User: The target is a PIN domain-containing protein from Actinomycetota, and the binder is an antibody Fv.

Target: MRVMIDTNVLLSSIIFRSSSTVSVIRASTQGPHELLLSTFVIEEARAVVARKWPKRREALEQYLLQLSFETIVTPLTPEPDLFDIRDPNDYPVLYSAIIGAADVFVTGDKDFVDVDVETPTIMTPSEFERFFSH

Starting design: VH: QVQLVQSGAELKKPGSSVKVSCKASGYTFTDSFMNWVKQAPGQGLEWIGRIDPYDGETHYNQDFKDKATLTVDKSTNTAYMELSSLRSEDTAVYYCARLYDMALQDWGQGTLVTVSS VL: DIQMTQSPSTLSASVGDRVTITCKASENIYDDLSWYQQKPGKAPKLLIYGASDLHTGVPSRFSGSGSGTDFTLTISSLQPDDFATYYCGQDSMYGATFGQGTKVEVK

Folding the sequences together gives this model.
Amino acid sequence: MRVMIDTNVLLSSIIFRSSSTVSVIRASTQGPHELLLSTFVIEEARAVVARKWPKRREALEQYLLQLSFETIVTPLTPEPDLFDIRDPNDYPVLYSAIIGAADVFVTGDKDFVDVDVETPTIMTPSEFERFFSH
Amino acid sequence: QVQLVQSGAELKKPGSSVKVSCKASGYTFTDSFMNWVKQAPGQGLEWIGRIDPYDGETHYNQDFKDKATLTVDKSTNTAYMELSSLRSEDTAVYYCARLYDMALQDWGQGTLVTVSS
Amino acid sequence: DIQMTQSPSTLSASVGDRVTITCKASENIYDDLSWYQQKPGKAPKLLIYGASDLHTGVPSRFSGSGSGTDFTLTISSLQPDDFATYYCGQDSMYGATFGQGTKVEVK
Repeated sequence: MRVMIDTNVLLSSIIFRSSSTVSVIRASTQGPHELLLSTFVIEEARAVVARKWPKRREALEQYLLQLSFETIVTPLTPEPDLFDIRDPNDYPVLYSAIIGAADVFVTGDKDFVDVDVETPTIMTPSEFERFFSH
Repeated sequence: QVQLVQSGAELKKPGSSVKVSCKASGYTFTDSFMNWVKQAPGQGLEWIGRIDPYDGETHYNQDFKDKATLTVDKSTNTAYMELSSLRSEDTAVYYCARLYDMALQDWGQGTLVTVSS
Repeated sequence: DIQMTQSPSTLSASVGDRVTITCKASENIYDDLSWYQQKPGKAPKLLIYGASDLHTGVPSRFSGSGSGTDFTLTISSLQPDDFATYYCGQDSMYGATFGQGTKVEVK
């Protein structure tokens, strides 16, 4: 399955090593699954770490270099008819998942609960872990 | 020098609400999560939640999800915590605390909220 | 949720004693462990972050050690100013957890 994650899932696994988000990344990087990261999420992660955890910037870059993932380039031109979302800052993340043909989008953000899309399947880290972990 | 200055003590009746403020200075307000911590009389520290002042994103302790609401005002560098439907077990000192790196480095002086009939 | 368990709950000591407080996490938290000091009527104060790094202005008689699930705060020679309650704590993206506290009191 092609699995995309949002910025908070990525940072929770890297910075805080949360068990549920570490499980999501571990499962997504093992066959037959493939982890997807958008350029938007990567750049947002860098900006957040530079602002909130400046001592962890080099750790973030080393983690990204060692992590196995496919990069999805987030388009600059939106397609507003694809879906509606309350917070415009969340549009690029889901848009990238759709453009990248993600099967699953993993997020803890409530704003995605009301989004009407057939694909990707949107789930929390805990839901992902329940369905794809033993 | 980082300072977090909280609003004064509150005496409240059961069923009412209270809004505690925490005014920050000495750092870029939007660069750090602001945390709120409860300490009931004679008890330990209990984390309530945190807010990212940059975009208003919040995370709550499940036990406080229906009790506390966290907000910020970026124009005044002030964080707020509102406690609703007050009960006697809400009587406590409430602290704001700044997360810098991986630790709560700076703490407000605390706000005593007393709930009594 | 990560549970943090401190021991002992209360410790009686004299000035000059070596004091050791332990903290156990319910799962691996690597070195993401902080120690706080609190005196009656005052806010908590950070002593140690990253399991072993002293916060600015903290006396060198305080030290922290450990990783994974088992952590220790040591006061090498207790001073009158050190009678207080000590808390361990951990942070995650989604929350924080504290130990129940250790009161260090005069013997």

How does this design sit on the target?

Expert: It has no reliably predicted position. Structures and effects here are all computed, with no lab measurement behind them. Numbering runs sequentially along each chain, and binder residues are marked VH or VL. Each step is compared with the working design, the best so far, initially this one.

User: What's the verdict on VH p.Ser32Trp and p.Met102Gln with VL p.Ser92Met?

Expert: Unfavourable, with weaker predicted binding. Small serines in CDR-H1 and CDR-L3 become bulkier, and a CDR-H3 methionine turns polar. Neither version docks convincingly, so contacts can't explain the loss.

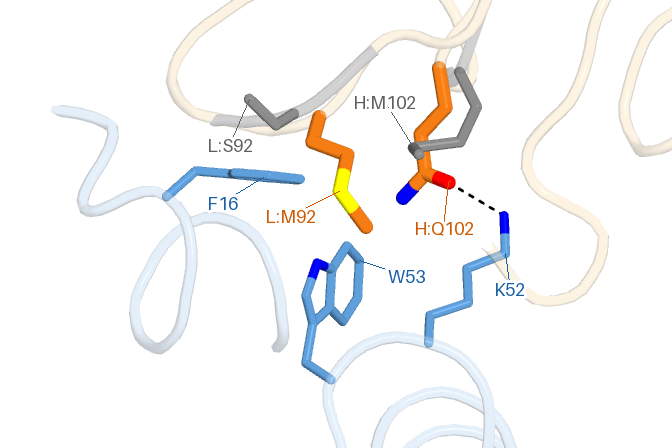
VH p.Met102Gln and VL p.Ser92Met near target Phe16, Lys52 and Trp53, with the old binder overlaid on the new pose, old side chains gray, new ones orange and target residues blue. Each close-up shows one of several predicted models, with close polar atoms joined by dashes; the text follows the consensus of the predictions, so the two can differ.

User: Does VH p.Phe33Ile sacrifice binding strength?

Expert: Yes, predicted strength drops. A branched aliphatic side chain replaces an aromatic ring in CDR-H1, but placement remains too uncertain to say why that matters.

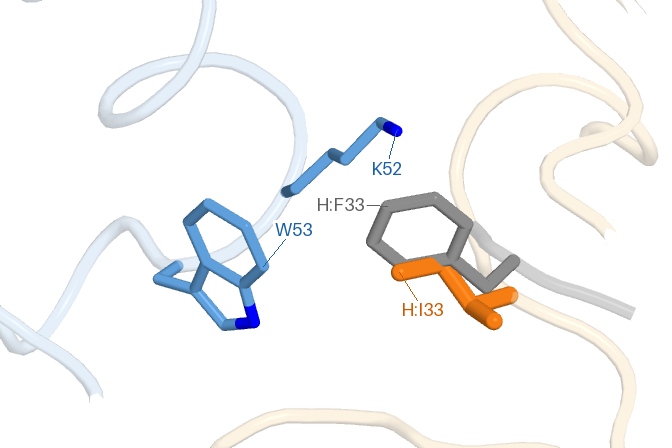
VH p.Phe33Ile beside target Lys52 and Trp53.

User: Does VH p.Asp31Trp weaken or strengthen the association?

Expert: It weakens the modelled association. CDR-H1 trades a small acid for a large aromatic group, again without dependable contacts to interpret.

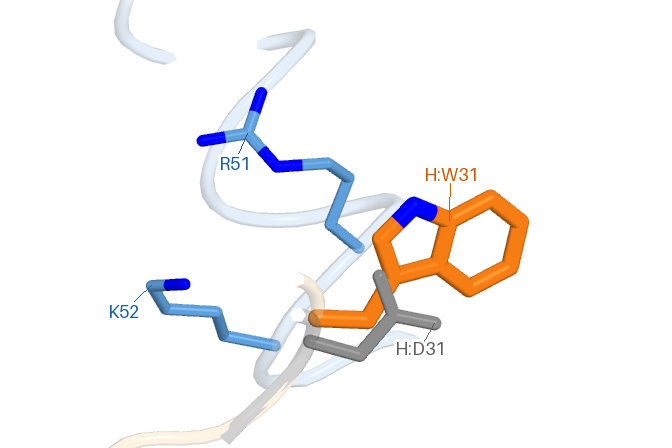
VH p.Asp31Trp beside target Arg51 and Lys52.

User: What's the verdict on VH p.Tyr54Lys?

Expert: Unfavourable: binding is predicted to weaken. A flexible, positive side chain replaces a CDR-H2 ring. The binding geometry is still unresolved, and the starting sequence remains the working design.

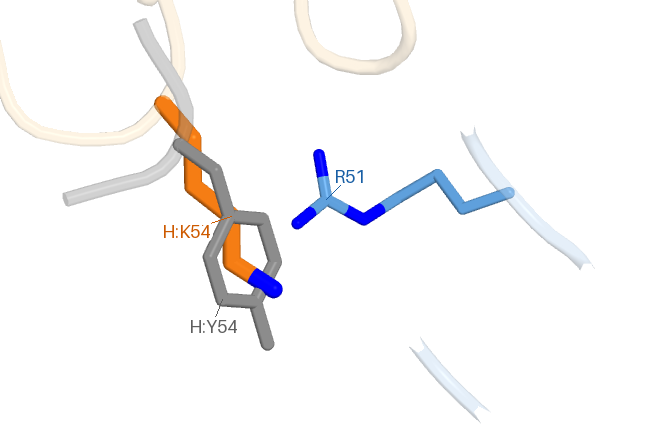
VH p.Tyr54Lys beside target Arg51.

User: Do VH p.Glu57Arg and p.Asp101Glu with VL p.Tyr30His sacrifice strength?

Expert: No, predicted strength improves greatly, and this becomes the working design. A well-defined complex emerges. In CDR-H2, VH Arg57 forms salt bridges with target Glu44, Asp87 and Asp90, acids that would presumably repel the former glutamate. In CDR-H3, VH Glu101 makes a backbone hydrogen bond to target Trp53 and a salt bridge with target Arg56, perhaps helped by being longer than aspartate. In CDR-L1, VL His30 lies against target Arg17 and hydrogen-bonds to it. The mutations arrive together, so none earns individual credit.

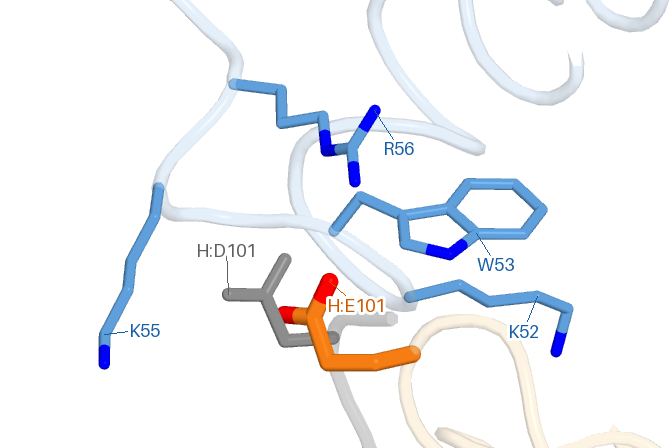
VH p.Asp101Glu among target Lys52, Trp53, Lys55 and Arg56.

User: Does VH p.Met102Gly with VL p.His30Phe and p.Asp91Glu weaken or strengthen the association?

Expert: It weakens it sharply in the prediction, leaving no clear docking. Glycine removes the VH Met102 side chain that rests against target Ile15 and Phe16. Phenylalanine lacks the ring nitrogens of VL His30, which hydrogen-bonds to target Arg17. VL Asp91, in CDR-L3, only grazes target Phe16 beforehand. The mutations' separate effects can't be read from this step.

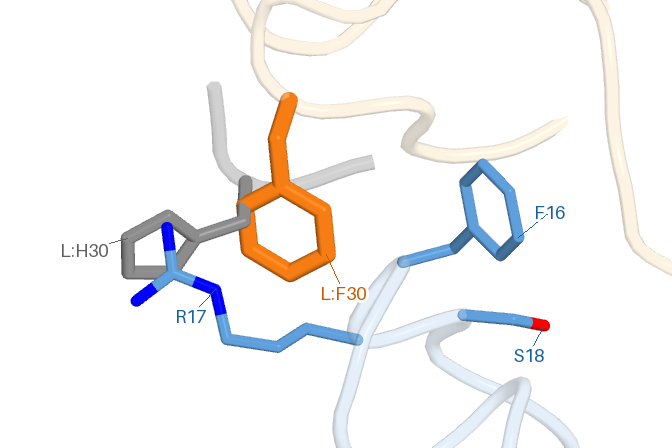
VL p.His30Phe beside target Phe16, Arg17 and Ser18.

User: What's the verdict on VH p.Phe33Tyr?

Expert: Neutral, with predicted binding about unchanged. VH Phe33 leans on target Lys52; tyrosine keeps that contact and also reaches target Trp53. Retaining the ring may explain the tolerance, but the working design keeps phenylalanine.

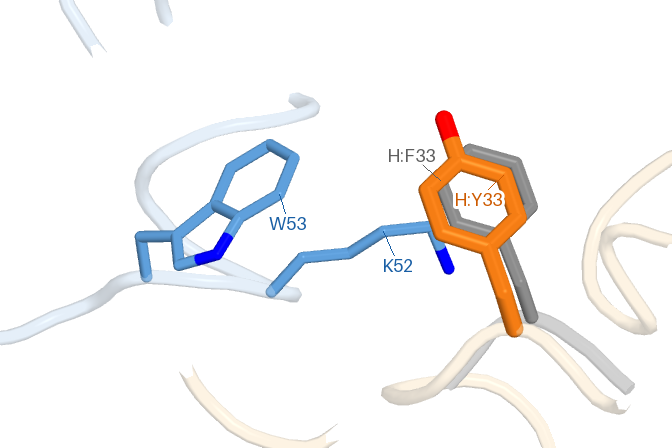
VH p.Phe33Tyr beside target Lys52 and Trp53.

User: Does VH p.Glu101Asp with VL p.His30Phe and p.Tyr94Asp cost binding strength?

Expert: Yes, a great deal is predicted to go, along with any settled placement. In the working design, VL Tyr94 of CDR-L3 sits against target Asn8 and Gly108, hydrogen-bonding to target Asp6 and the backbone of Val9 and Gly108. Aspartate removes that ring and could repel target Asp6. However, shortening VH Glu101 and replacing VL His30 may also disrupt their links to target Arg56 and Arg17.

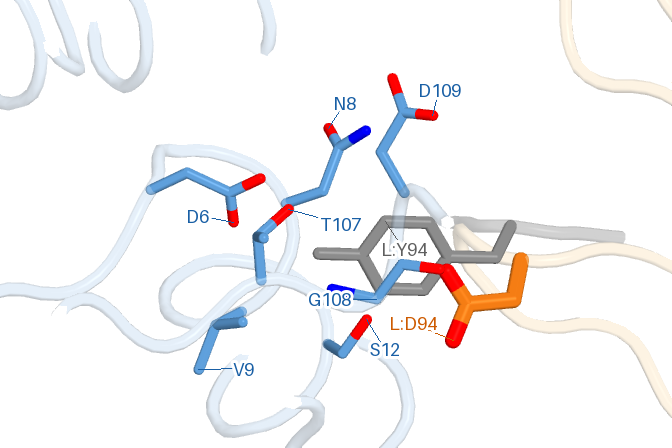
VL p.Tyr94Asp, overlaid on the earlier design's pose, near target Asp6, Asn8, Val9 and Gly108.

User: Do VH p.Thr30Leu, p.Asp31Ser and p.Glu101Gln weaken or strengthen the association?

Expert: They greatly weaken the computed association, and the arrangement becomes uncertain. Beforehand, VH Thr30 skims target Arg51 and Lys52, while VH Asp31 makes a backbone hydrogen bond to that lysine. Glutamine matches the length of VH Glu101 but lacks the charge for a salt bridge with target Arg56, a plausible cause that this step doesn't isolate.

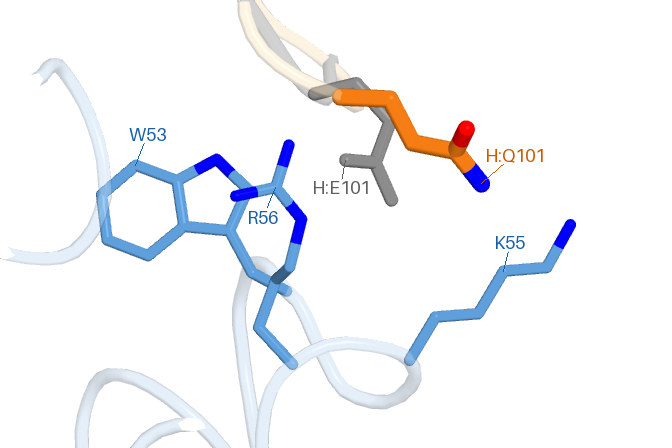
VH p.Glu101Gln beside target Trp53, Lys55 and Arg56.

User: What's the verdict on VH p.Ser32Leu with VL p.Ser92Ala and p.Tyr94Phe?

Expert: Unfavourable, with weaker expected binding, though the complex stays defined. VH Leu32 meets target Lys52 more fully than serine does, and VL residue 92 brushes target Phe16 either way. VL Phe94 nestles against target Asn8, Val9 and Gly108 but loses tyrosine's hydrogen bonds. The missing hydroxyl may be responsible, although the other mutations could contribute.

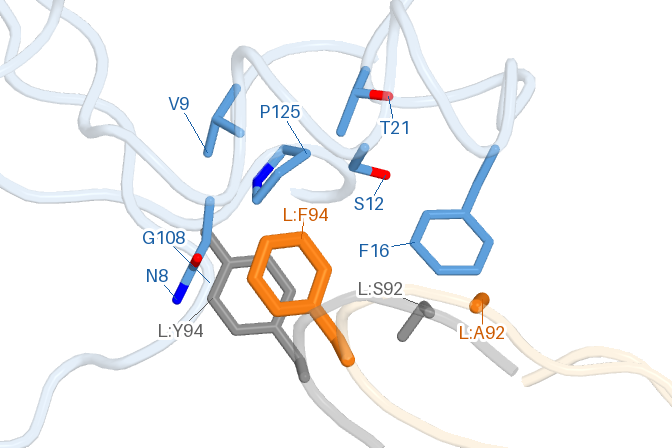
VL p.Tyr94Phe and p.Ser92Ala near target Asn8, Val9, Phe16 and Gly108.

User: Does VH p.Glu101Phe sacrifice binding strength?

Expert: Yes, the predicted loss is large, and this mutation alone leaves the binder without a trustworthy position. VH Glu101 links to target Trp53 and Arg56, and a bulky, uncharged ring cannot replace its salt bridge to the arginine. That suggests charge, shape or both matter here.

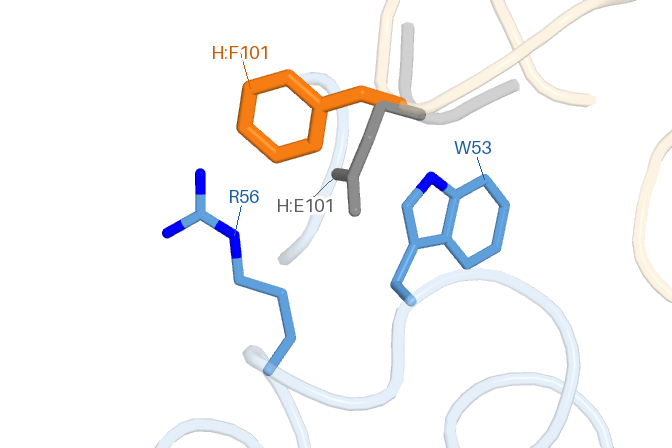
VH p.Glu101Phe beside target Trp53 and Arg56.

User: Do VH p.Thr30Ser and p.Asp55Leu with VL p.Asn28Lys weaken or strengthen the association?

Expert: They weaken it severely in the model, and the docking becomes unclear. The old contacts don't readily explain this. VH Thr30 is peripheral, VL Asn28 only just reaches target Arg17 and Ser19, and removing VH Asp55 from CDR-H2 might even ease repulsion from target Glu44. One possibility is that the new lysine repels target Arg17.

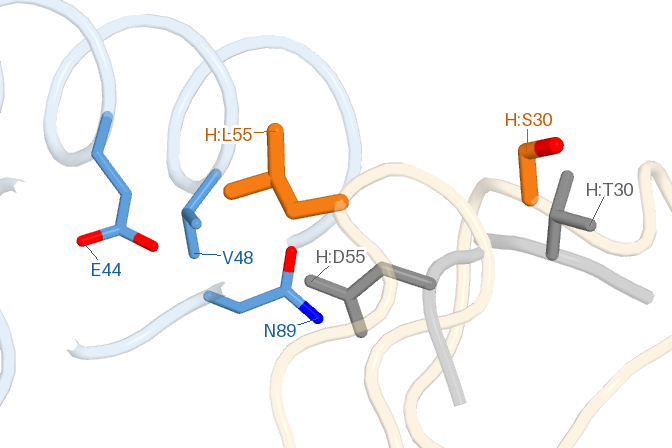
VH p.Asp55Leu and p.Thr30Ser with target Glu44, Val48 and Asn89.

User: What's the verdict on VH p.His59Arg?

Expert: Neutral: modelled binding is about the same. This CDR-H2 position exchanges a hydrogen bond to target Asn8 for one to the backbone of target Gly108. Elsewhere, VH Arg57 gains contact with target Asn89, while VL Glu27 loses its hydrogen bond to target Ser19. These changes may cancel out. Histidine stays.

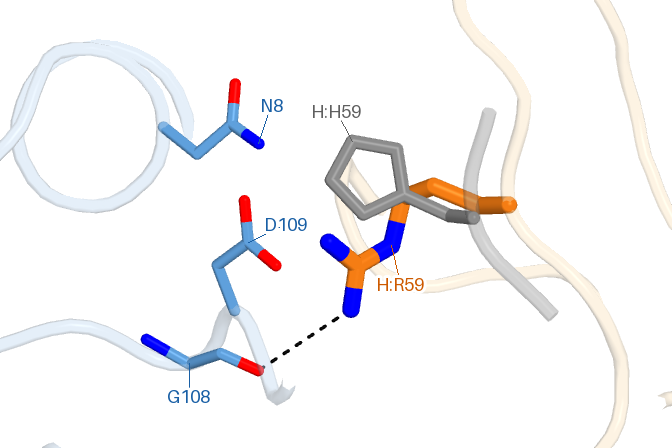
VH p.His59Arg beside target Asn8, Gly108 and Asp109.

User: Do VH p.Phe33Arg and p.Glu101Ile with VL p.Tyr94Asp give up strength?

Expert: Yes, predicted strength falls steeply, with no credible complex remaining. Arginine brings positive charge to where VH Phe33 meets target Lys52, isoleucine cannot form a salt bridge with target Arg56, and aspartate removes the ring beside target Asn8 and Gly108. Any of these could hurt.

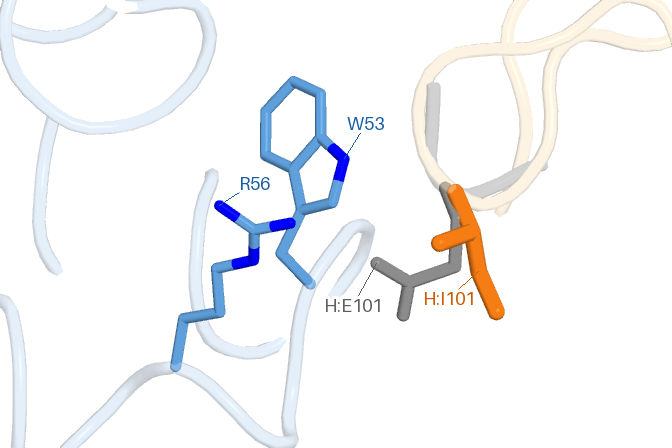
VH p.Glu101Ile, overlaid on the earlier design's pose, beside target Trp53 and Arg56.

User: Do VH p.Thr30Ser, p.Tyr54Arg and p.Glu101Asp weaken or strengthen the association?

Expert: They are predicted to weaken it greatly, leaving the orientation in doubt. VH Tyr54 rests on target Arg51, which another arginine might repel. VH Asp101 keeps its charge but may fall short of target Arg56. Both seem likelier causes than replacing the lightly engaged VH Thr30, though nothing here separates them.

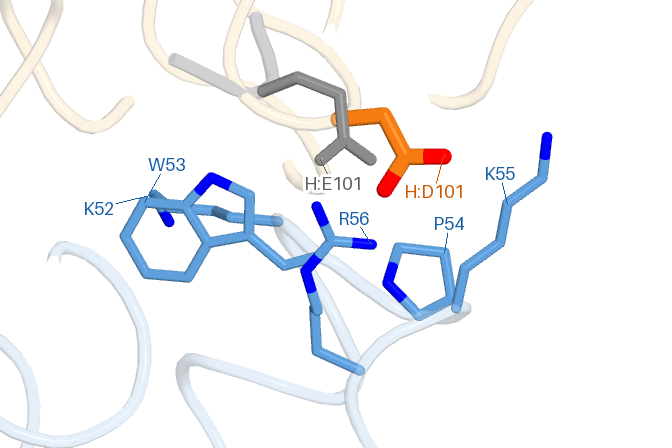
VH p.Glu101Asp near target Lys52, Trp53, Pro54, Lys55 and Arg56.

User: What's the verdict on VH p.Asp31Glu and p.Ser32Tyr with VL p.Met93Ile?

Expert: Strongly unfavourable, with much weaker predicted binding and no reliable fit. In CDR-L3, VL Met93 lies among target Asn8, Leu11, Ser12, Phe16 and Trp53. Flexible methionine may suit this largely hydrophobic patch better than branched isoleucine. Enlarging VH Asp31 and Ser32 could also crowd their neighbour, target Lys52.

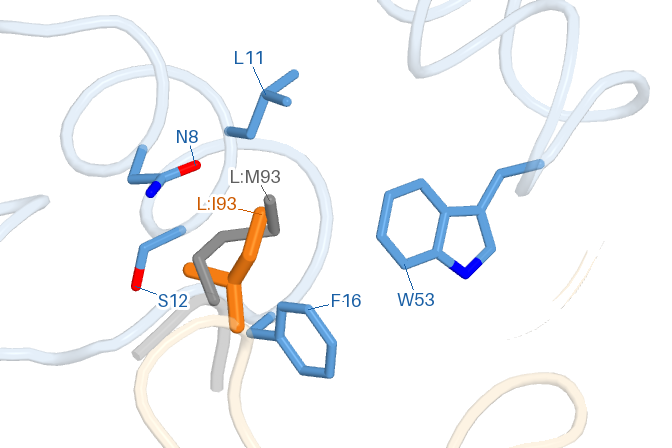
VL p.Met93Ile among target Asn8, Leu11, Ser12, Phe16 and Trp53.

User: Does VL p.Asp91Glu alone sacrifice binding strength?

Expert: No, predicted strength improves greatly, and the mutation joins the working design. Where aspartate scarcely reaches target Phe16, glutamate packs against it. The charge is unchanged, so the extra methylene probably supplies useful reach. The earlier loss involving this mutation therefore seems to depend on its companions, VH p.Met102Gly and VL p.His30Phe.

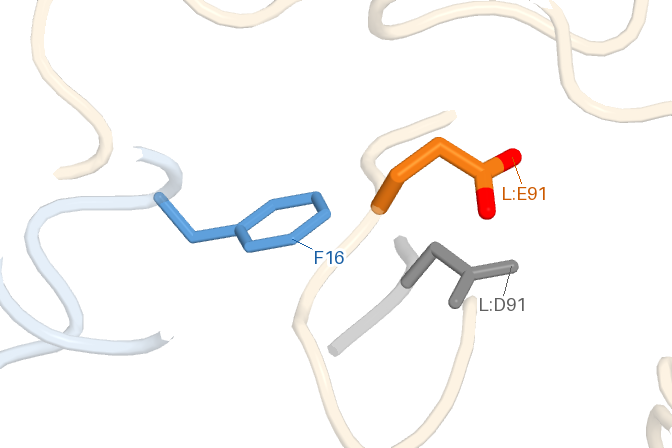
VL p.Asp91Glu beside target Phe16.

User: Which design is best overall?

Expert: The one carrying VH p.Glu57Arg and p.Asp101Glu with VL p.Tyr30His and p.Asp91Glu. It has a confidently modelled interface and far better predicted binding than the start.

Its sequence: VH: QVQLVQSGAELKKPGSSVKVSCKASGYTFTDSFMNWVKQAPGQGLEWIGRIDPYDGRTHYNQDFKDKATLTVDKSTNTAYMELSSLRSEDTAVYYCARLYEMALQDWGQGTLVTVSS VL: DIQMTQSPSTLSASVGDRVTITCKASENIHDDLSWYQQKPGKAPKLLIYGASDLHTGVPSRFSGSGSGTDFTLTISSLQPDDFATYYCGQESMYGATFGQGTKVEVK

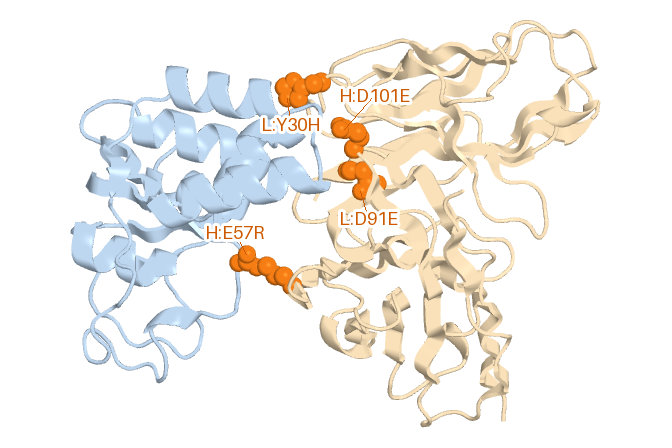
The whole final complex, with the target pale blue, the binder pale orange and side chains that differ from the start as orange spheres.

User: What does this target want from a binder?

Expert: The predictions favour acids facing its basic residues: VH Glu101 at target Arg56, VH Asp52 at target Lys52, and VL Asp31 and Asp32 at target Arg17, where VL His30 adds a polar ring. Conversely, VH Arg57 offers positive charge to target acids, although its partner shifts to Asp109 in the final model.

They also favour long, flexible side chains around target Phe16, namely VH Met102, VL Met93 and VL Glu91, the only mutation shown to help by itself. Aromatic rings supply further packing, with VH Phe33 on target Lys52 and Trp53, VH Tyr54 on target Arg51, and VL Tyr94 on target Asn8 and Gly108. That last tyrosine's earlier hydrogen bonds don't appear in the final model, so its hydroxyl's role is uncertain. VH Tyr33 and VH Arg59 are tolerated without predicted gain.

The predictions argue against replacing VH Glu101, since every variant that does so fares far worse, though only phenylalanine is tested alone. More tentatively, because the evidence comes from combined mutations, they discourage losing those methionines or rings, or placing positive charge beside target Arg17, Arg51 or Lys52.